# Reshaping a minibinder for the CRAL-TRIO domain of prune homolog 2

The target is the CRAL-TRIO domain of human protein prune homolog 2.

Target sequence: DMKVIEPYRRVISHGGYYGDGLNAIIVFAACFLPDSSRADYHYVMENLFLYVISTLELMVAEDYMIVYLNGATPRRRMPGLGWMKKCYQMIDRRLRKNLKSFIIVHPSWFIRTILAVTRPFISSKFSSKIKYVNSLSELSGLIPMDCIHIPESIIKLDEELR

The starting design is a helical minibinder of 94 residues: GKLTREEMAELMLKLLGEFYSNPPEEYEEEPKRFFRLLLRAFKKGNQEMFSVILEKGKRYYAGNIRKLVEEAEKYVRENDDDDEDDEEIDAIFN

The site centers on a largely hydrophobic, helical stretch of the target from Trp109 to Phe121, with Arg75 and the loop around Met78 alongside. The binder lays its first helix along this surface, supported by its second and fifth helices. All structures and binding outcomes here are computed, and only experiments could confirm them.

Each variant makes one or two swaps in the incumbent, the best design so far, and is compared with it.

1. In the model, does lysine in place of Arg5 tighten or loosen the complex? Result: Neither; predicted binding is about the same. Both side chains reach from the binder's first helix to rest against target Phe121. Each is long, flexible and positively charged, which probably lets one stand in for the other. The starting design remains the incumbent.

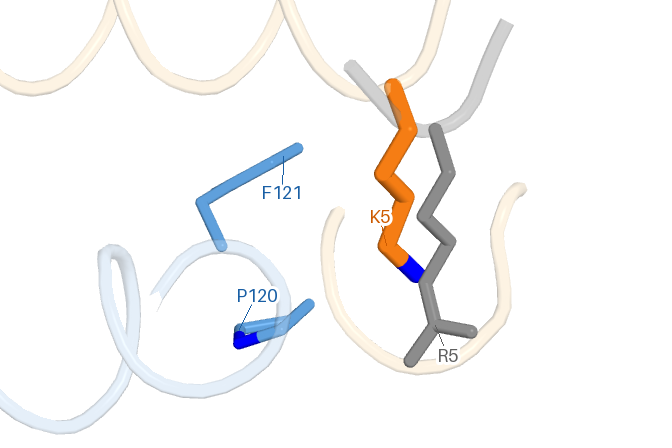
Lysine in place of Arg5 near target Pro120 and Phe121, with the old side chain gray, the new one orange and target residues blue. These views use one predicted model apiece and draw its polar contacts as dashes; the text follows the consensus of the predictions, so the two can differ.

2. Is predicted binding increased, decreased or unchanged with leucine in place of Arg5 and proline in place of Ala62? Result: Decreased, by a wide margin. The model can no longer place the binder reliably, so there are no new contacts to interpret. Binder Ala62 sits in the third helix and has no stable contact with the target. Proline lacks the backbone hydrogen a helix relies on, so a disrupted fold is plausible, though the two swaps are not tested separately. Both are dropped.

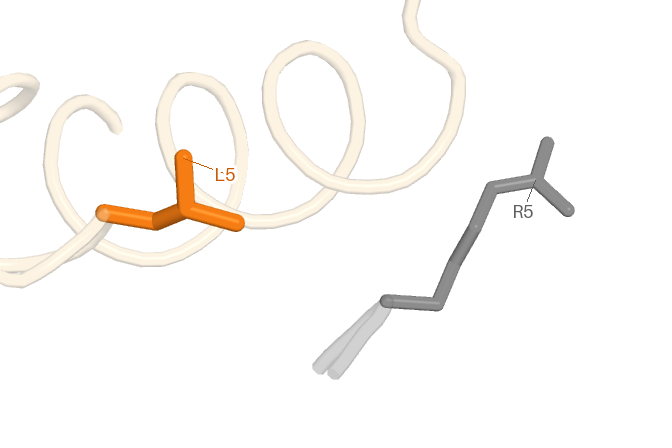
Leucine in place of Arg5, with the old binder laid onto the new pose and no target residue near enough to draw.

3. Do leucine in place of Lys32 and lysine in place of Ala91 compromise predicted binding? Result: Yes, severely. In the second helix, binder Lys32 lies against target Trp109, a contact that leucine loses. In the fifth, binder Ala91 only grazes target Arg112, whereas its replacement makes a backbone hydrogen bond to target Gln89. The whole binder sits differently, which suggests that one or both swaps undermine the original fit. Neither is kept.

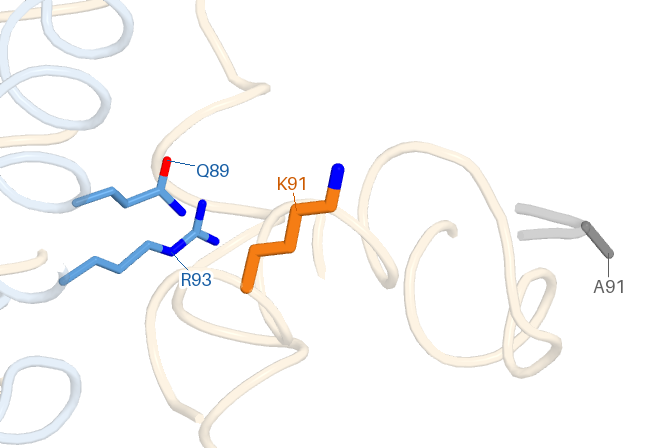
Lysine in place of Ala91 near target Gln89 and Arg93, with the old binder laid onto the new pose.

4. True or false: would glutamine in place of Gly17 and lysine in place of Glu48 boost predicted affinity? Result: True, it rises slightly. Binder Gly17, in the first helix, hardly reaches target Leu81, while glutamine spans the gap and hydrogen bonds to that residue's backbone. Glutamine also suits a helix better than glycine does. Binder position 48, in the third helix, has no lasting target contact before or after, so Gln17 is the likelier contributor, although it is not tested alone. Both swaps carry forward.

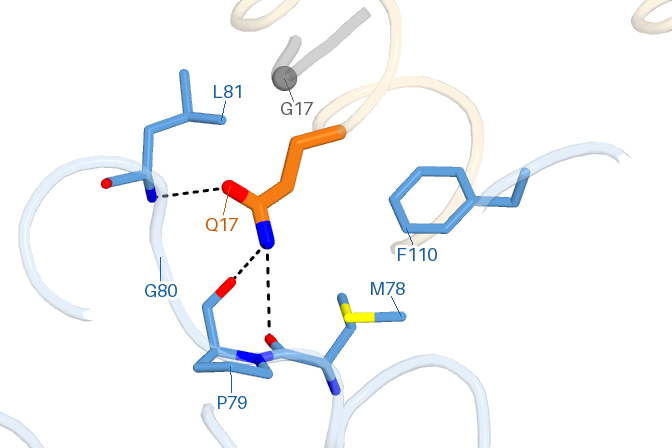
Glutamine in place of Gly17, with target Met78, Pro79, Gly80, Leu81 and Phe110.

5. Is leucine in place of Tyr20 predicted to improve on the incumbent? Result: No, the two are roughly equal. Binder Tyr20, late in the first helix, touches target Arg75, Met78 and Phe110, and leucine gives up Met78. Meanwhile, target Arg75 picks up packing from binder Phe19 and a salt bridge with binder Glu28, which may offset the loss. Tyrosine stays.

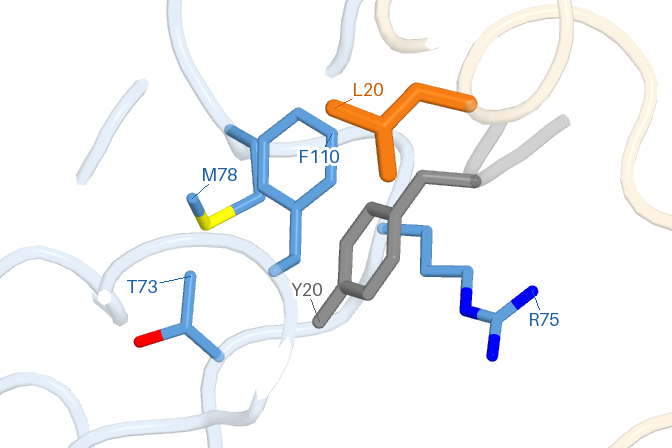
Leucine in place of Tyr20, with target Thr73, Arg75, Met78 and Phe110.

6. Do phenylalanine in place of Arg5 and serine in place of Tyr20 tighten or loosen the modelled complex? Result: Neither; it holds about as well. Binder Phe5 settles against target Pro120 and Phe121, which the incumbent's arginine only brushes. Binder Ser20 keeps target Arg75 and Phe110 but loses Met78. A gain could be cancelling a loss, but since leucine is also tolerated at position 20, the tyrosine ring seems dispensable. The incumbent stands.

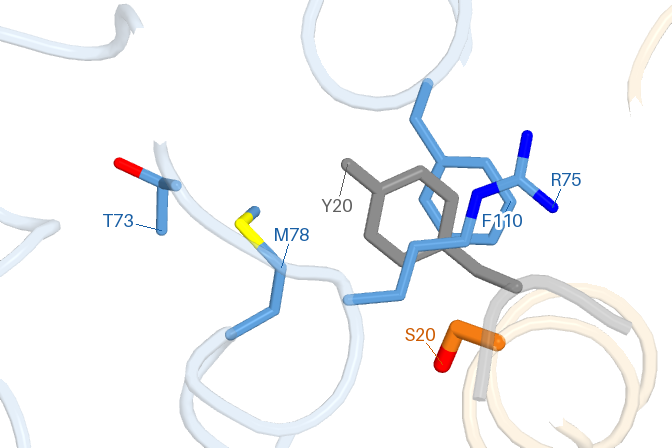
Serine in place of Tyr20, with target Thr73, Arg75, Met78 and Phe110.

7. With tyrosines in place of both Arg5 and Glu6, does computed binding increase, decrease or stay unchanged? Result: It is essentially unchanged. Both rings, early in the first helix, lean on target Phe121, and binder Tyr5 also covers target Pro120. Elsewhere, binder Tyr27 gains contact with target Arg75 and a hydrogen bond to target Trp109. The contacts do not explain why these additions bring no benefit. Neither swap is kept.

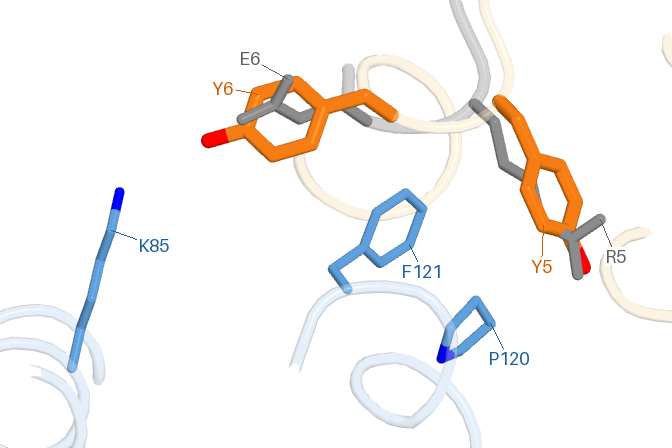
Tyrosines in place of Arg5 and Glu6, with target Lys85, Pro120 and Phe121.

8. Does phenylalanine in place of Met12 compromise predicted binding? Result: No, it is an improvement. From the middle of the first helix, binder Met12 contacts target Val117. Phenylalanine keeps that contact and extends to target Thr113, while binder Arg5 settles onto target Phe121. A broad, rigid ring probably covers these neighboring turns of the target helix better than flexible methionine can. This swap comes alone, so it earns the credit, and Phe12 joins the incumbent.

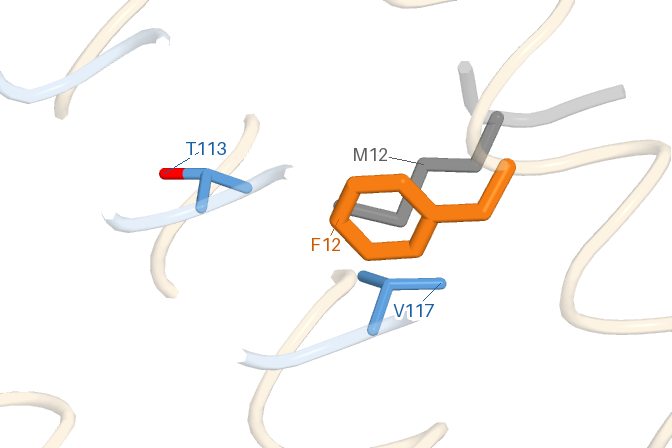
Phenylalanine in place of Met12, with target Thr113 and Val117.

9. True or false: would phenylalanine in place of Ser21 and leucine in place of Pro31 raise computed affinity? Result: True, by a little. Neither old residue holds a consistent target contact in the incumbent. Binder Phe21, in the first helix, now meets target Arg75, Met78, Gly80 and Phe110, while binder Leu31, in the second, meets target Trp109. The hydrogen bond from binder Gln17 to target Leu81, which comes and goes between models, also returns. Either swap could help by burying nonpolar surface, and both carry forward.

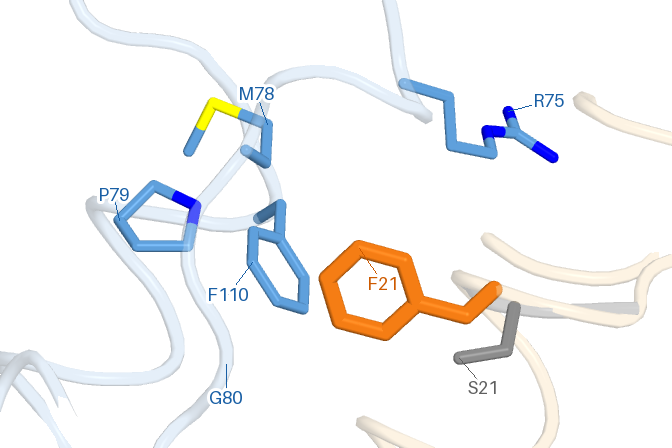
Phenylalanine in place of Ser21, with target Arg75, Met78, Pro79, Gly80 and Phe110.

10. Is a variant with serine in place of Ala9 and tryptophan in place of Ile92 expected to bind better than the incumbent? Result: No, it is a step backward. Binder Ser9 retains target Phe121 and adds packing against target Val117, plus a hydrogen bond to its backbone. In the fifth helix, binder Trp92 keeps target Arg112 but trades Trp109 for Ala116. Contacts shift along the first helix too: despite some gains, binder Leu13 loses target Ile114 and binder Leu16 loses target Thr113. Added polarity, added bulk or both may disturb the central packing. The swaps are dropped.

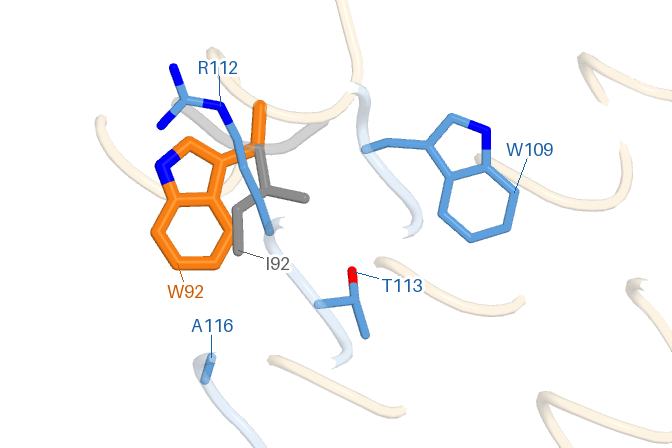
Tryptophan in place of Ile92, with target Trp109, Arg112, Thr113 and Ala116.

11. In the model, do serine in place of Phe21 and aspartate in place of Tyr27 tighten or loosen the complex? Result: Neither; the prediction hardly moves. Returning to serine removes the target contacts of binder position 21, and binder Gln17 loses its hydrogen bond. Binder position 27, in a loop, has no settled target contact either way. New packing of binder Phe42 on target Phe121 and binder Glu88 on target Ala116 may compensate. The incumbent stays.

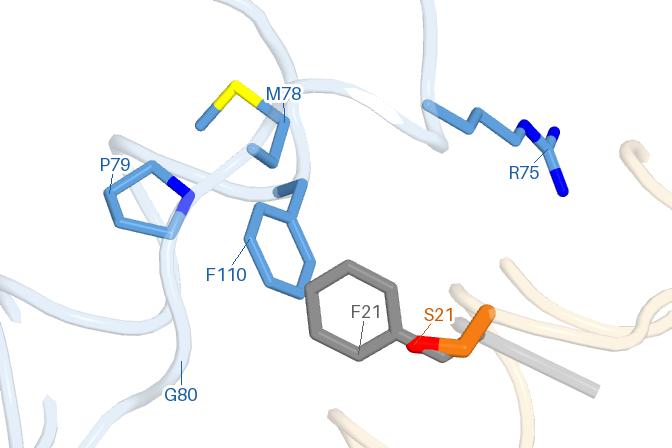
Serine in place of Phe21, with target Arg75, Met78, Pro79, Gly80 and Phe110.

12. Is predicted binding increased, decreased or unchanged by tryptophan in place of Glu6 and glutamine in place of Glu88? Result: About unchanged. Binder Trp6 rests on target Phe121, just as glutamate does. Binder Glu88, in the fifth helix, only skims target Ala116 and Arg119, and glutamine makes no regular contact there. Neither negative charge appears essential, and neither swap is adopted.

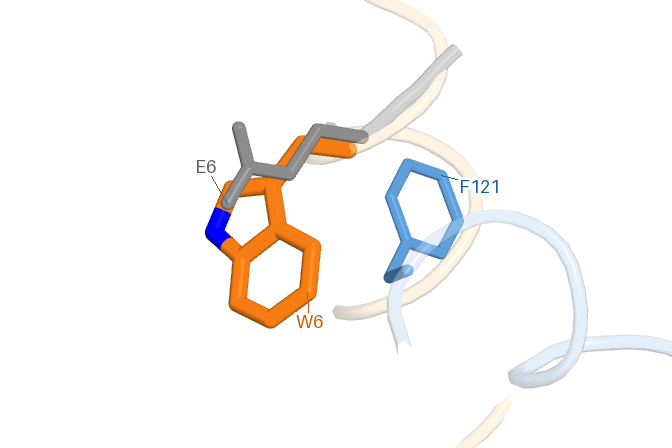
Tryptophan in place of Glu6, beside target Phe121.

13. Does tryptophan in place of Glu6, on its own, compromise computed binding? Result: No, it roughly matches the incumbent. Target Phe121 is again the only partner for either side chain. With tyrosine also tolerated here, binder position 6 looks like an edge position where a large ring finds little more to cover. Glutamate stays.

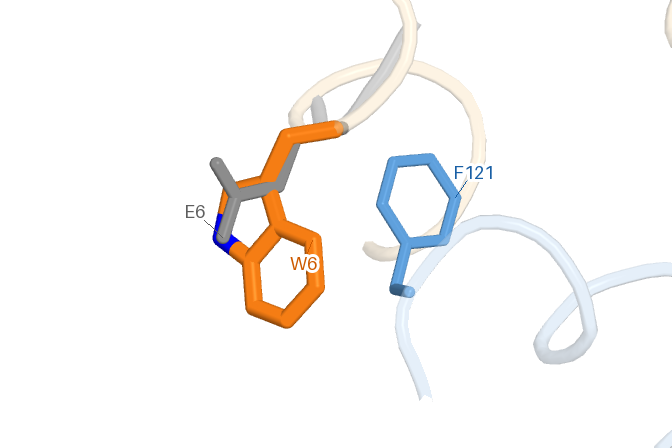
Tryptophan in place of Glu6, with target Phe121 drawn.

14. True or false: would serine in place of Phe21, on its own, boost predicted affinity? Result: False; it stays about level. The ring's contacts with target Arg75, Met78, Gly80 and Phe110 disappear, as do the hydrogen bonds from binder Gln17 to target Leu81 and binder Tyr20 to target Arg75. That this costs so little hints that Leu31 matters more in variant 9, though that gain is too slight to divide with confidence. The incumbent keeps Phe21.

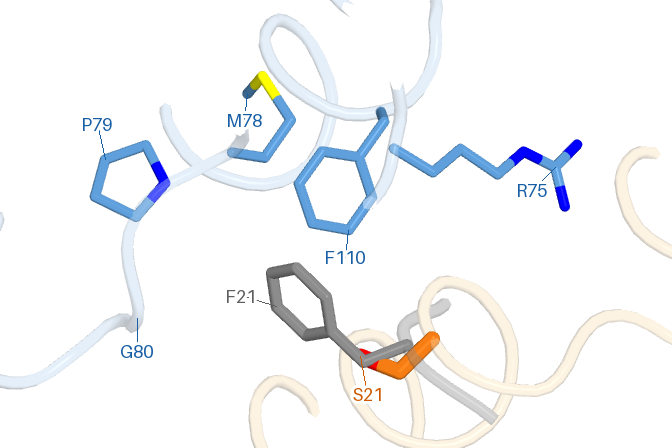
Serine in place of Phe21, near target Arg75, Phe110 and the loop from Met78 to Gly80.

15. Are threonine in place of Pro23 and arginine in place of Lys44 predicted to improve on the incumbent? Result: Yes, slightly. Binder Pro23, in the loop after the first helix, rests against target Arg75. Threonine makes a backbone hydrogen bond to that arginine, and binder Glu25 now touches it too. Removing proline's constraint may let the loop fit more closely. Binder position 44, in the second helix, has no persistent target contact with either side chain, but an indirect contribution cannot be excluded. Both swaps are kept.

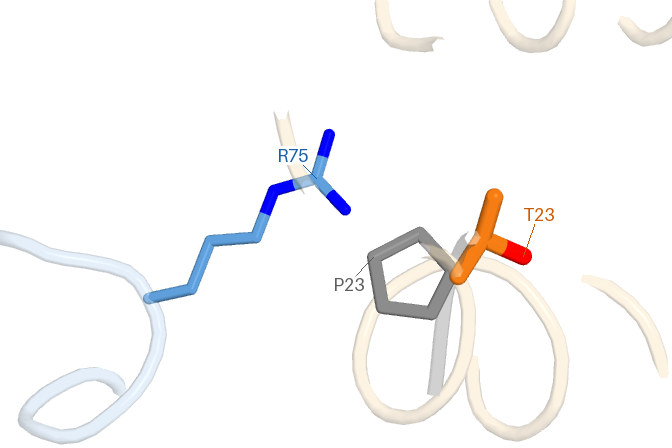
Threonine in place of Pro23, beside target Arg75.

Variant 15 is the best design overall, carrying Phe12, Gln17, Phe21, Thr23, Leu31, Arg44 and Lys48. Its predicted binding is far better than the starting design's, and its interface is modelled with confidence.

Final sequence: GKLTREEMAELFLKLLQEFYFNTPEEYEEELKRFFRLLLRAFKRGNQKMFSVILEKGKRYYAGNIRKLVEEAEKYVRENDDDDEDDEEIDAIFN

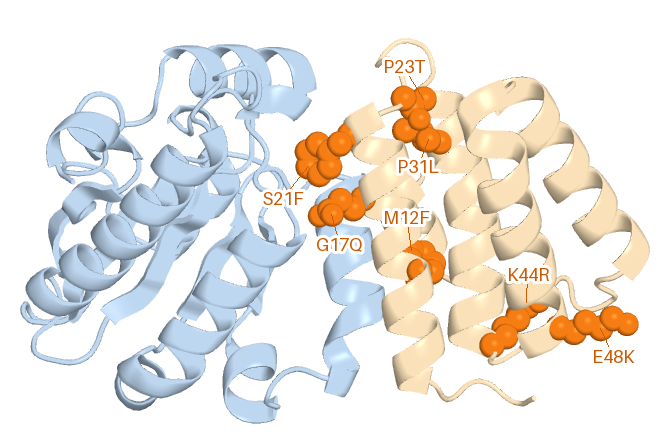
The whole final complex, with the target pale blue, the binder pale orange and side chains that differ from the start as orange spheres.

The predictions favor a hydrophobic face on the binder's first helix, where Ala9, Phe12, Leu13 and Leu16 cover the target from Trp109 to Phe121. The clearest single preference is for phenylalanine at position 12, across target Thr113 and Val117. They also favor nonpolar packing around target Trp109, supplied by binder Leu31, Phe35, Ile92 and Phe93 together with the long side chain of Lys32.

Beside that core, the slight predicted gains accompany hydrogen bonds: glutamine at binder position 17 reaches the backbone of target Leu81, and threonine at 23 engages target Arg75. Neither is tested alone. Binder positions 5, 6, 20 and 21 accept varied side chains, with no clear advantage for large rings.

The combinations to avoid are those that fare worse in the models: Leu5 with Pro62, Leu32 with Lys91, and Ser9 with Trp92. Although no single swap can be blamed, the predictions appear to favor intact helices and undisturbed packing on target Trp109 over extra contacts gained at their expense.